Engineer: How does a small protein grip a surface where greasy aromatic rings lie among charged side chains? It has to cover the rings without stranding the charges. Our target is a bacterial nucleotidyltransferase domain-containing protein, and the binder is a 78-residue miniprotein.

Target sequence: MRYFFIMEHGTTIIERLNQFFKSKNNVEKVLLFGSYARNTQTKRSDIDIIIITETNKRFFDRYDDFNDIYNIVNNHCDLLIYTPSEWENIRERKFFKNILKEAKEIYVKGR

Starting binder: DEKYAKLILKVIKEFYEEEKKKGNKKRAKKLEKFMKDEKLLNSVIKEVVKALIKGYLTKKSATNALRQYLDLYADENQ

Analyst: Every structure and binding effect we discuss is computed, and none is measured. Initially, binder helices 3 and 4 cover the target's Phe59 and Phe60, the loop between them meets target Tyr63, and binder carboxylates pair with target Arg58 and Arg93. Each candidate is compared with the incumbent, the best design so far.

Engineer: What does S43A/N64A do?

Analyst: The pair is predicted to be harmful. Binder Ser43 hydrogen-bonds to target Arg58, while binder Asn64 only grazes target Leu80. Losing the serine hydroxyl may matter, but the candidate has no reliable modelled placement, and the replacements can't be separated.

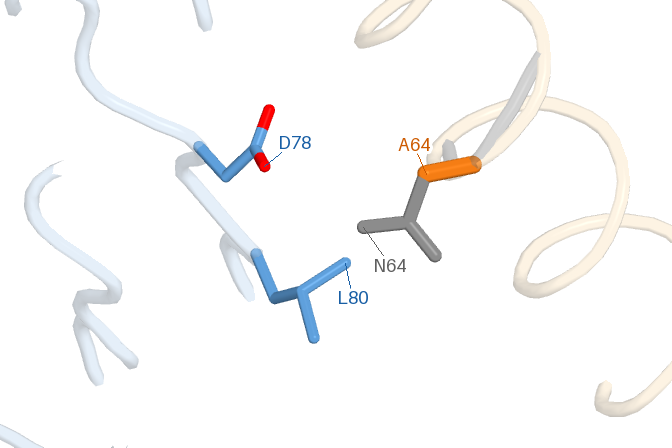
N64A near target Asp78 and Leu80, with the variant laid onto the earlier pose; close-ups show old side chains gray, new ones orange and target residues blue. In every panel, a dashed line is a polar contact in that particular model; some don't hold up in repeat predictions, and the text doesn't count them.

Engineer: And A65G/L72F?

Analyst: That is predicted to be very harmful, and its binding position is uncertain. Binder Ala65 lightly brushes target Phe59, Phe60 and Tyr63, while Leu72 nestles among target Phe59, Tyr82, Glu86 and Ile90. Glycine could loosen the helix or phenylalanine could crowd its site; this candidate can't tell us which.

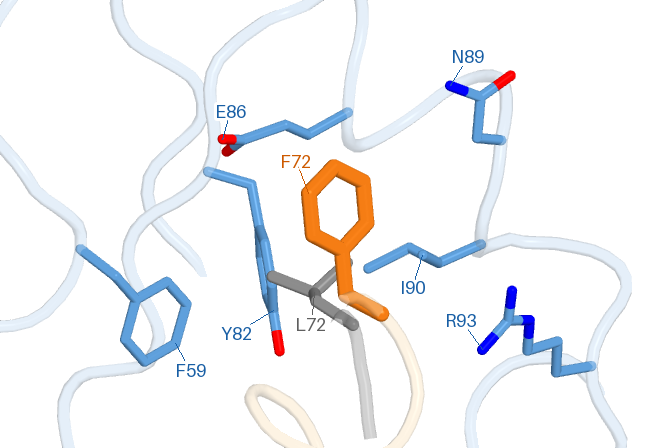
L72F among target Phe59, Tyr82, Glu86, Asn89, Ile90 and Arg93.

Engineer: How does L57Y/S61G/D71F fare?

Analyst: It is predicted to be harmful too. Binder position 57 trades contact with target Tyr63 for a hydrogen bond to the target's Leu79 backbone, and position 61 stays marginal. Phe71 leans on target Ile90 and Arg93 but gives up aspartate's salt bridge. The binder also gains contacts around target Tyr70 while losing Glu47's bridge to Arg58 and Leu72's contact with Phe59, so the shifted interface may cost more than it gains.

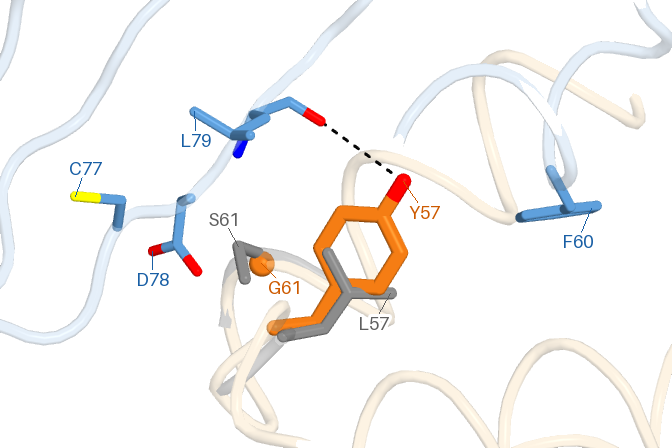
L57Y/S61G near target Phe60, Cys77, Asp78 and Leu79, with the old binder laid onto the new pose.

Engineer: What about A65G alone?

Analyst: By itself it is predicted to be very harmful, again with no dependable placement. Alanine's contacts with the target rings are faint, so I infer that it mainly steadies binder helix 4 or fills a tight gap. This replacement could account for the earlier A65G/L72F result, leaving L72F unjudged.

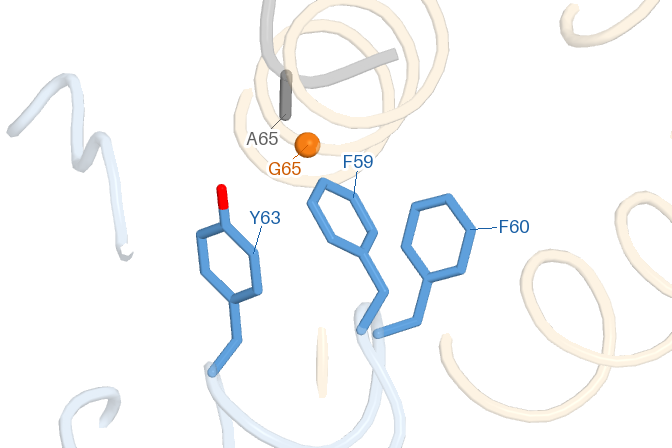
A65G beside target Phe59, Phe60 and Tyr63.

Engineer: Where does A51L/Y69F take us?

Analyst: It is predicted to be very helpful and becomes the incumbent. Ala51, in binder helix 3, has no lasting contact, whereas leucine reaches target Phe60 and Tyr63. Binder Phe69 keeps tyrosine's contacts with Phe59 and Phe60, minus the hydroxyl. Binder Tyr56 also engages target Tyr70, though Glu47 stops resting against Arg58. Fuller, less polar coverage of the rings is a plausible reason, with credit belonging to the pair.

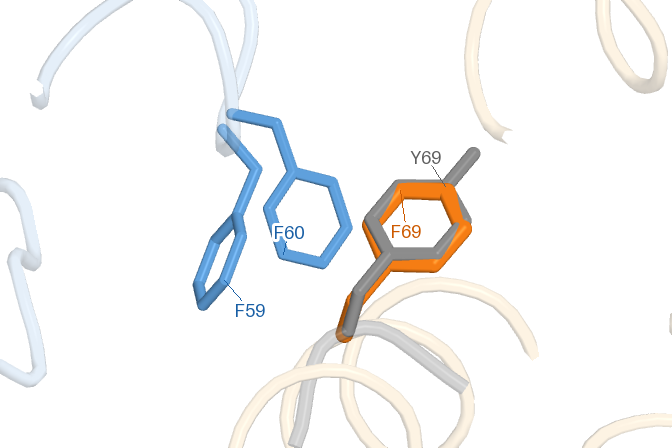
Y69F against target Phe59 and Phe60.

Engineer: On that background, what does D75M do?

Analyst: This replacement is predicted to be helpful, and we carry it forward. Asp75, just beyond binder helix 4, forms a salt bridge with target Arg93. Methionine instead lies along target Asn89, Ile90 and Arg93. That broader nonpolar contact apparently outweighs the bridge, along with lost hydrogen bonds from binder Tyr56 to target Tyr70 and binder Gln68 to target Tyr82.

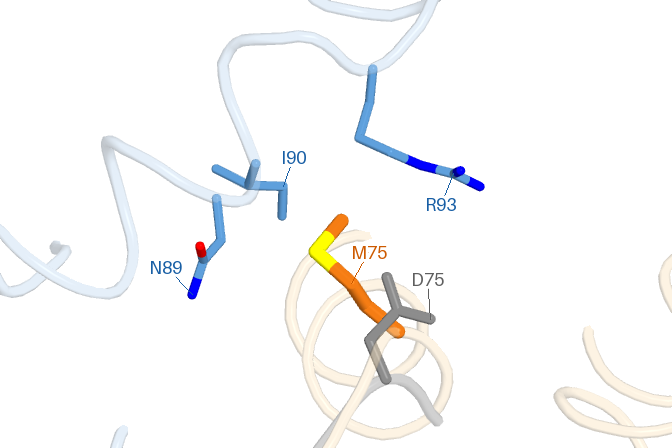
D75M alongside target Asn89, Ile90 and Arg93.

Engineer: How about E2K/E47D/D71I?

Analyst: The set is predicted to be harmless but no improvement, so the incumbent stays. Binder position 2 remains off the interface. Asp47 bridges to target Arg58 and touches Phe60, though like glutamate it sits near the negative Asp61. Binder Ile71 contacts target Arg93 without pairing with its charge. The gain and loss may cancel.

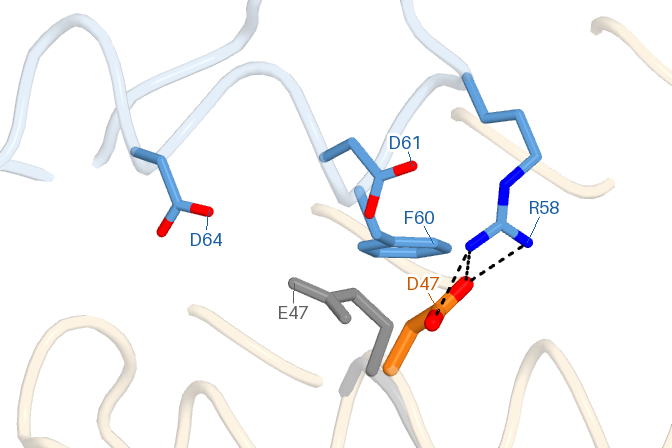
E47D near target Arg58, Phe60, Asp61 and Asp64.

Engineer: And K22E/E47D/L57F?

Analyst: This combination is predicted to be helpful, making it the new incumbent. In binder helix 1, Glu22 pairs with target Lys94, where lysine had no stable partner. Asp47 again reaches target Arg58 and Phe60, and Phe57 extends leucine's Tyr63 contact to Phe60. Binder Glu19 now bridges to Arg93, Tyr56 hydrogen-bonds to Asn67, and Lys54 replaces Lys50 as the partner of target Asp64. Binder Ala65 and Leu66 ease off Phe60. Charge matching and ring coverage may both contribute, but neither is isolated.

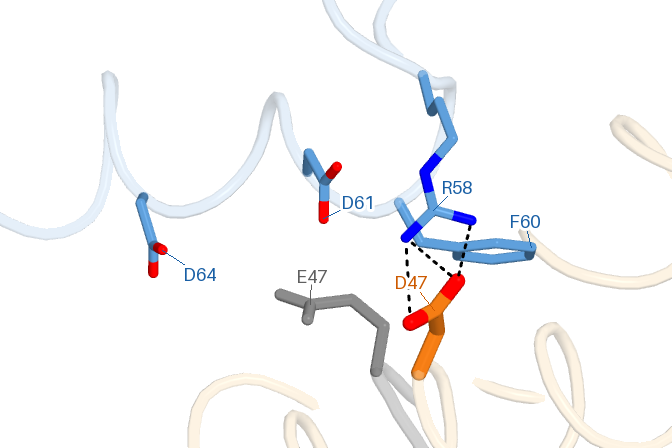
E47D with target Arg58, Phe60, Asp61 and Asp64.

Engineer: What happens with E19M/E22A/L51M?

Analyst: Together they are predicted to be harmful. The first two remove the binder's helix 1 bridges to target Arg93 and Lys94, and Met51 keeps target Tyr63 but loses Phe60. Binder Lys54 and Tyr56 also lose polar contacts. Any of these losses could contribute.

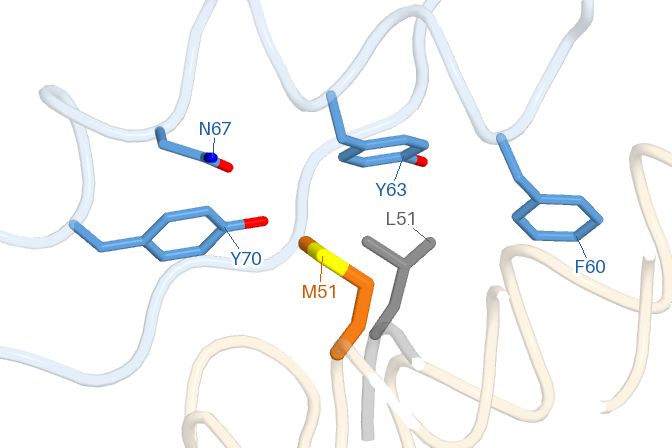
L51M near target Phe60, Tyr63, Asn67 and Tyr70.

Engineer: What does L66A change?

Analyst: It is predicted to be harmless, with no gain to justify keeping it. Both side chains merely skim target Phe60, and binder Gln68 loses some contact with target Tyr82. Leucine's bulk seems dispensable for predicted binding here.

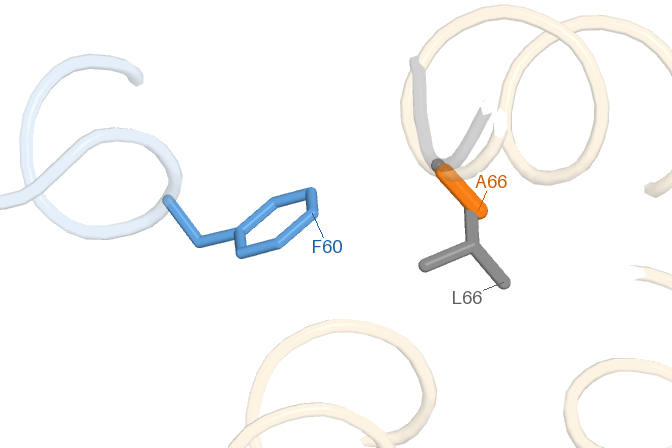
L66A beside target Phe60.

Engineer: How does E19D/A65R compare?

Analyst: The prediction is that it is very harmful. The shorter binder Asp19 loses the bridge to target Arg93. Arg65 meets target Tyr63 and Leu80 and pairs with Asp78, but binder Lys60, Ser61 and Gln68 lose contacts with target Asp46, Asp78 and Tyr82, respectively. Arginine may displace its neighbours. Alongside the glycine result, this suggests alanine suits the space, although E19D may share the blame.

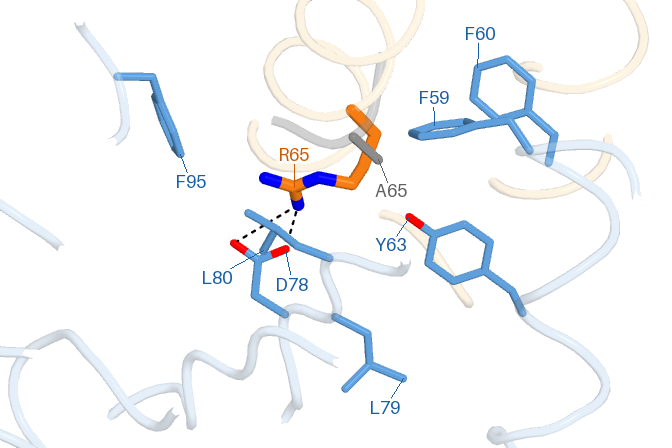
A65R among target Phe59, Phe60, Tyr63, Asp78, Leu79, Leu80 and Phe95.

Engineer: What about R27P/L51F/Q78L?

Analyst: That candidate is predicted to be harmful. Binder Pro27 removes a positive charge near target Arg93, Phe51 retains the Phe60 and Tyr63 contacts, and the binder's terminal Leu78 newly reaches target Phe59. However, binder Ser43, Phe57 and Lys60 lose their holds on target Arg58, Phe60 and Asp46, respectively. Proline might disturb helix 2, or the larger ring might crowd Phe57.

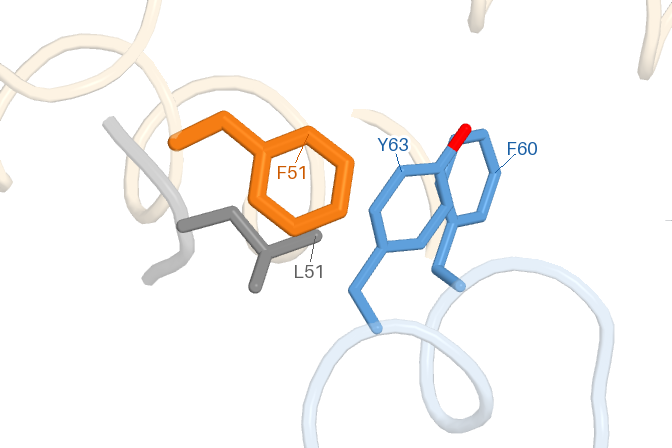
L51F against target Phe60 and Tyr63.

Engineer: And L72I?

Analyst: Predicted to be harmless, it leaves the incumbent in place. Binder Ile72 meets the same target residues as leucine: Phe59, Tyr82, Glu86 and Ile90. The site appears to accept either branching pattern at this size.

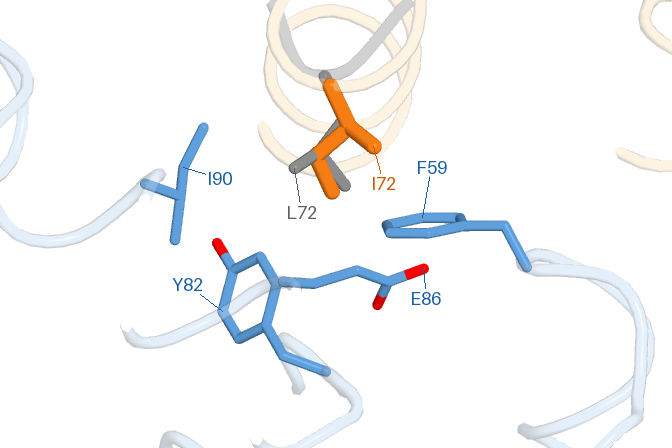
L72I among target Phe59, Tyr82, Glu86 and Ile90.

Engineer: What comes of L51I/Y56T/K60L?

Analyst: These replacements are predicted to be very harmful. Binder Ile51 keeps leucine's partners, but Thr56 retains only a nonpolar contact with target Tyr70, losing Asn67 and the backbone hydrogen bond. Binder Leu60 cannot pair with target Asp46 as lysine does, and Phe57 leaves target Phe60 for Leu79. The lost polar anchors are a plausible cause.

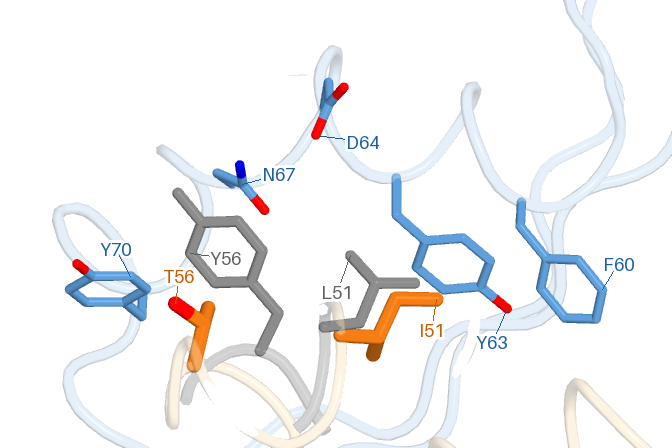
Y56T and L51I near target Phe60, Tyr63, Asp64, Asn67 and Tyr70.

Engineer: How does V48L/F57T/T58N do?

Analyst: It is predicted to be harmful. Binder Leu48 touches target Phe60 as valine does, and Asn58 adds a hydrogen bond to target His76, which threonine only rests against. But Thr57 abandons Phe60 and Tyr63, binder Leu51 slips off Phe60, and the helix 1 bridges disappear. The new bond probably can't repay all that.

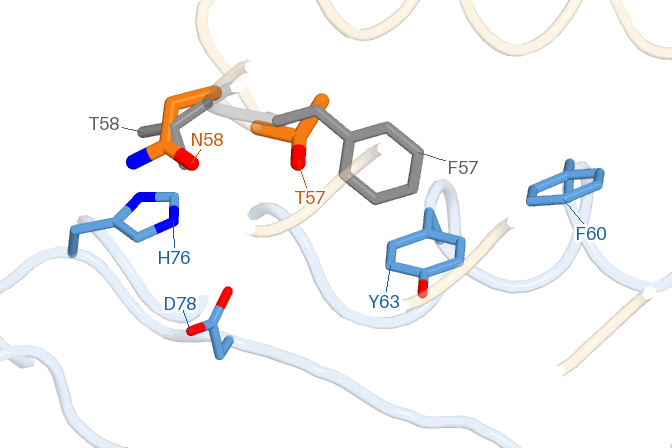
F57T/T58N near target Phe60, Tyr63, His76 and Asp78.

Engineer: And E22A/Y56H/F69I?

Analyst: The trio is predicted to be very harmful. Binder Ala22 drops the bridge to target Lys94. His56 still touches target Tyr70 but loses the hydrogen bonds to it and to Asn67. Binder Ile69 still meets Phe59 and Phe60, though without a ring. Both candidates that replace Tyr56 fare very poorly, which suggests it matters, but neither changes it alone.

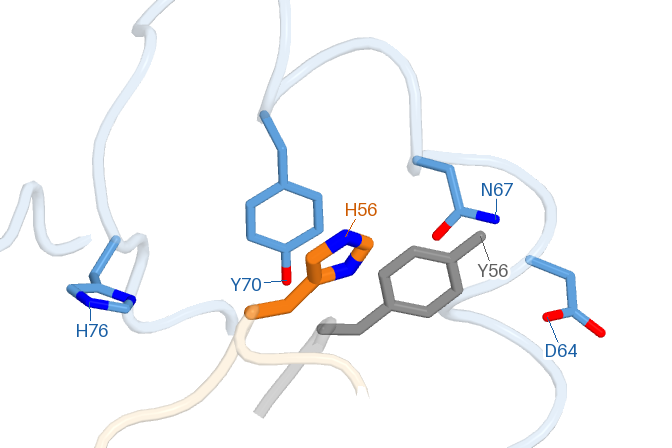
Y56H near target Asp64, Asn67, Tyr70 and His76.

Engineer: Which design comes out best overall?

Analyst: The one carrying K22E/E47D/A51L/L57F/Y69F/D75M. Its predicted binding is far better than the starting design's, and its interface is modelled with confidence.

Final binder: DEKYAKLILKVIKEFYEEEKKEGNKKRAKKLEKFMKDEKLLNSVIKDVVKLLIKGYFTKKSATNALRQFLDLYAMENQ

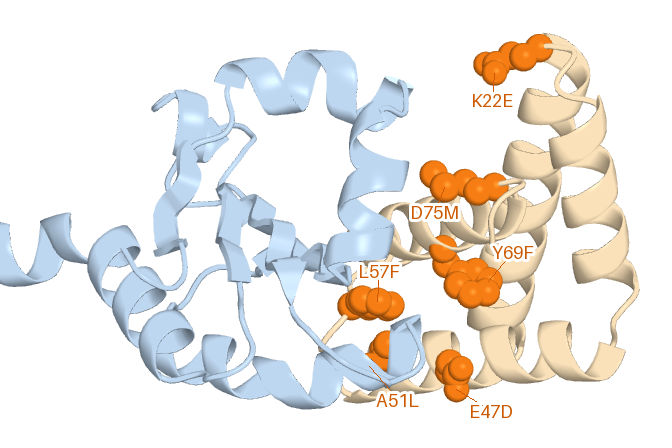
The whole final complex, with the target pale blue, the binder pale orange and side chains that differ from the start as orange spheres.

Engineer: So what does this target want from a binder?

Analyst: The predictions favor nonpolar coverage of target Phe59, Phe60 and Tyr63, supplied by binder Val48, Leu51, Phe57 and Phe69, with alanine at 65. Near target Ile90, they favor leucine or isoleucine at binder position 72 and methionine at 75. Binder Tyr56 secures the edge at target Asn67 and Tyr70.

Around that core, they favor complementary charges: binder Glu19 and Asp71 for target Arg93, Glu22 for Lys94, Asp47 for Arg58, Lys54 for Asp64, and Lys60 for Asp46. Most of these preferences rest on grouped replacements, while the evidence for Ala65, Met75 and the tolerance at 72 comes from single ones.

Avoid glycine at 65, and be wary of a bulky residue there, of shrinking the rings at 56 and 57, and of stripping the surrounding charges. In these predictions, a new contact is often a poor trade when established ones are lost with it.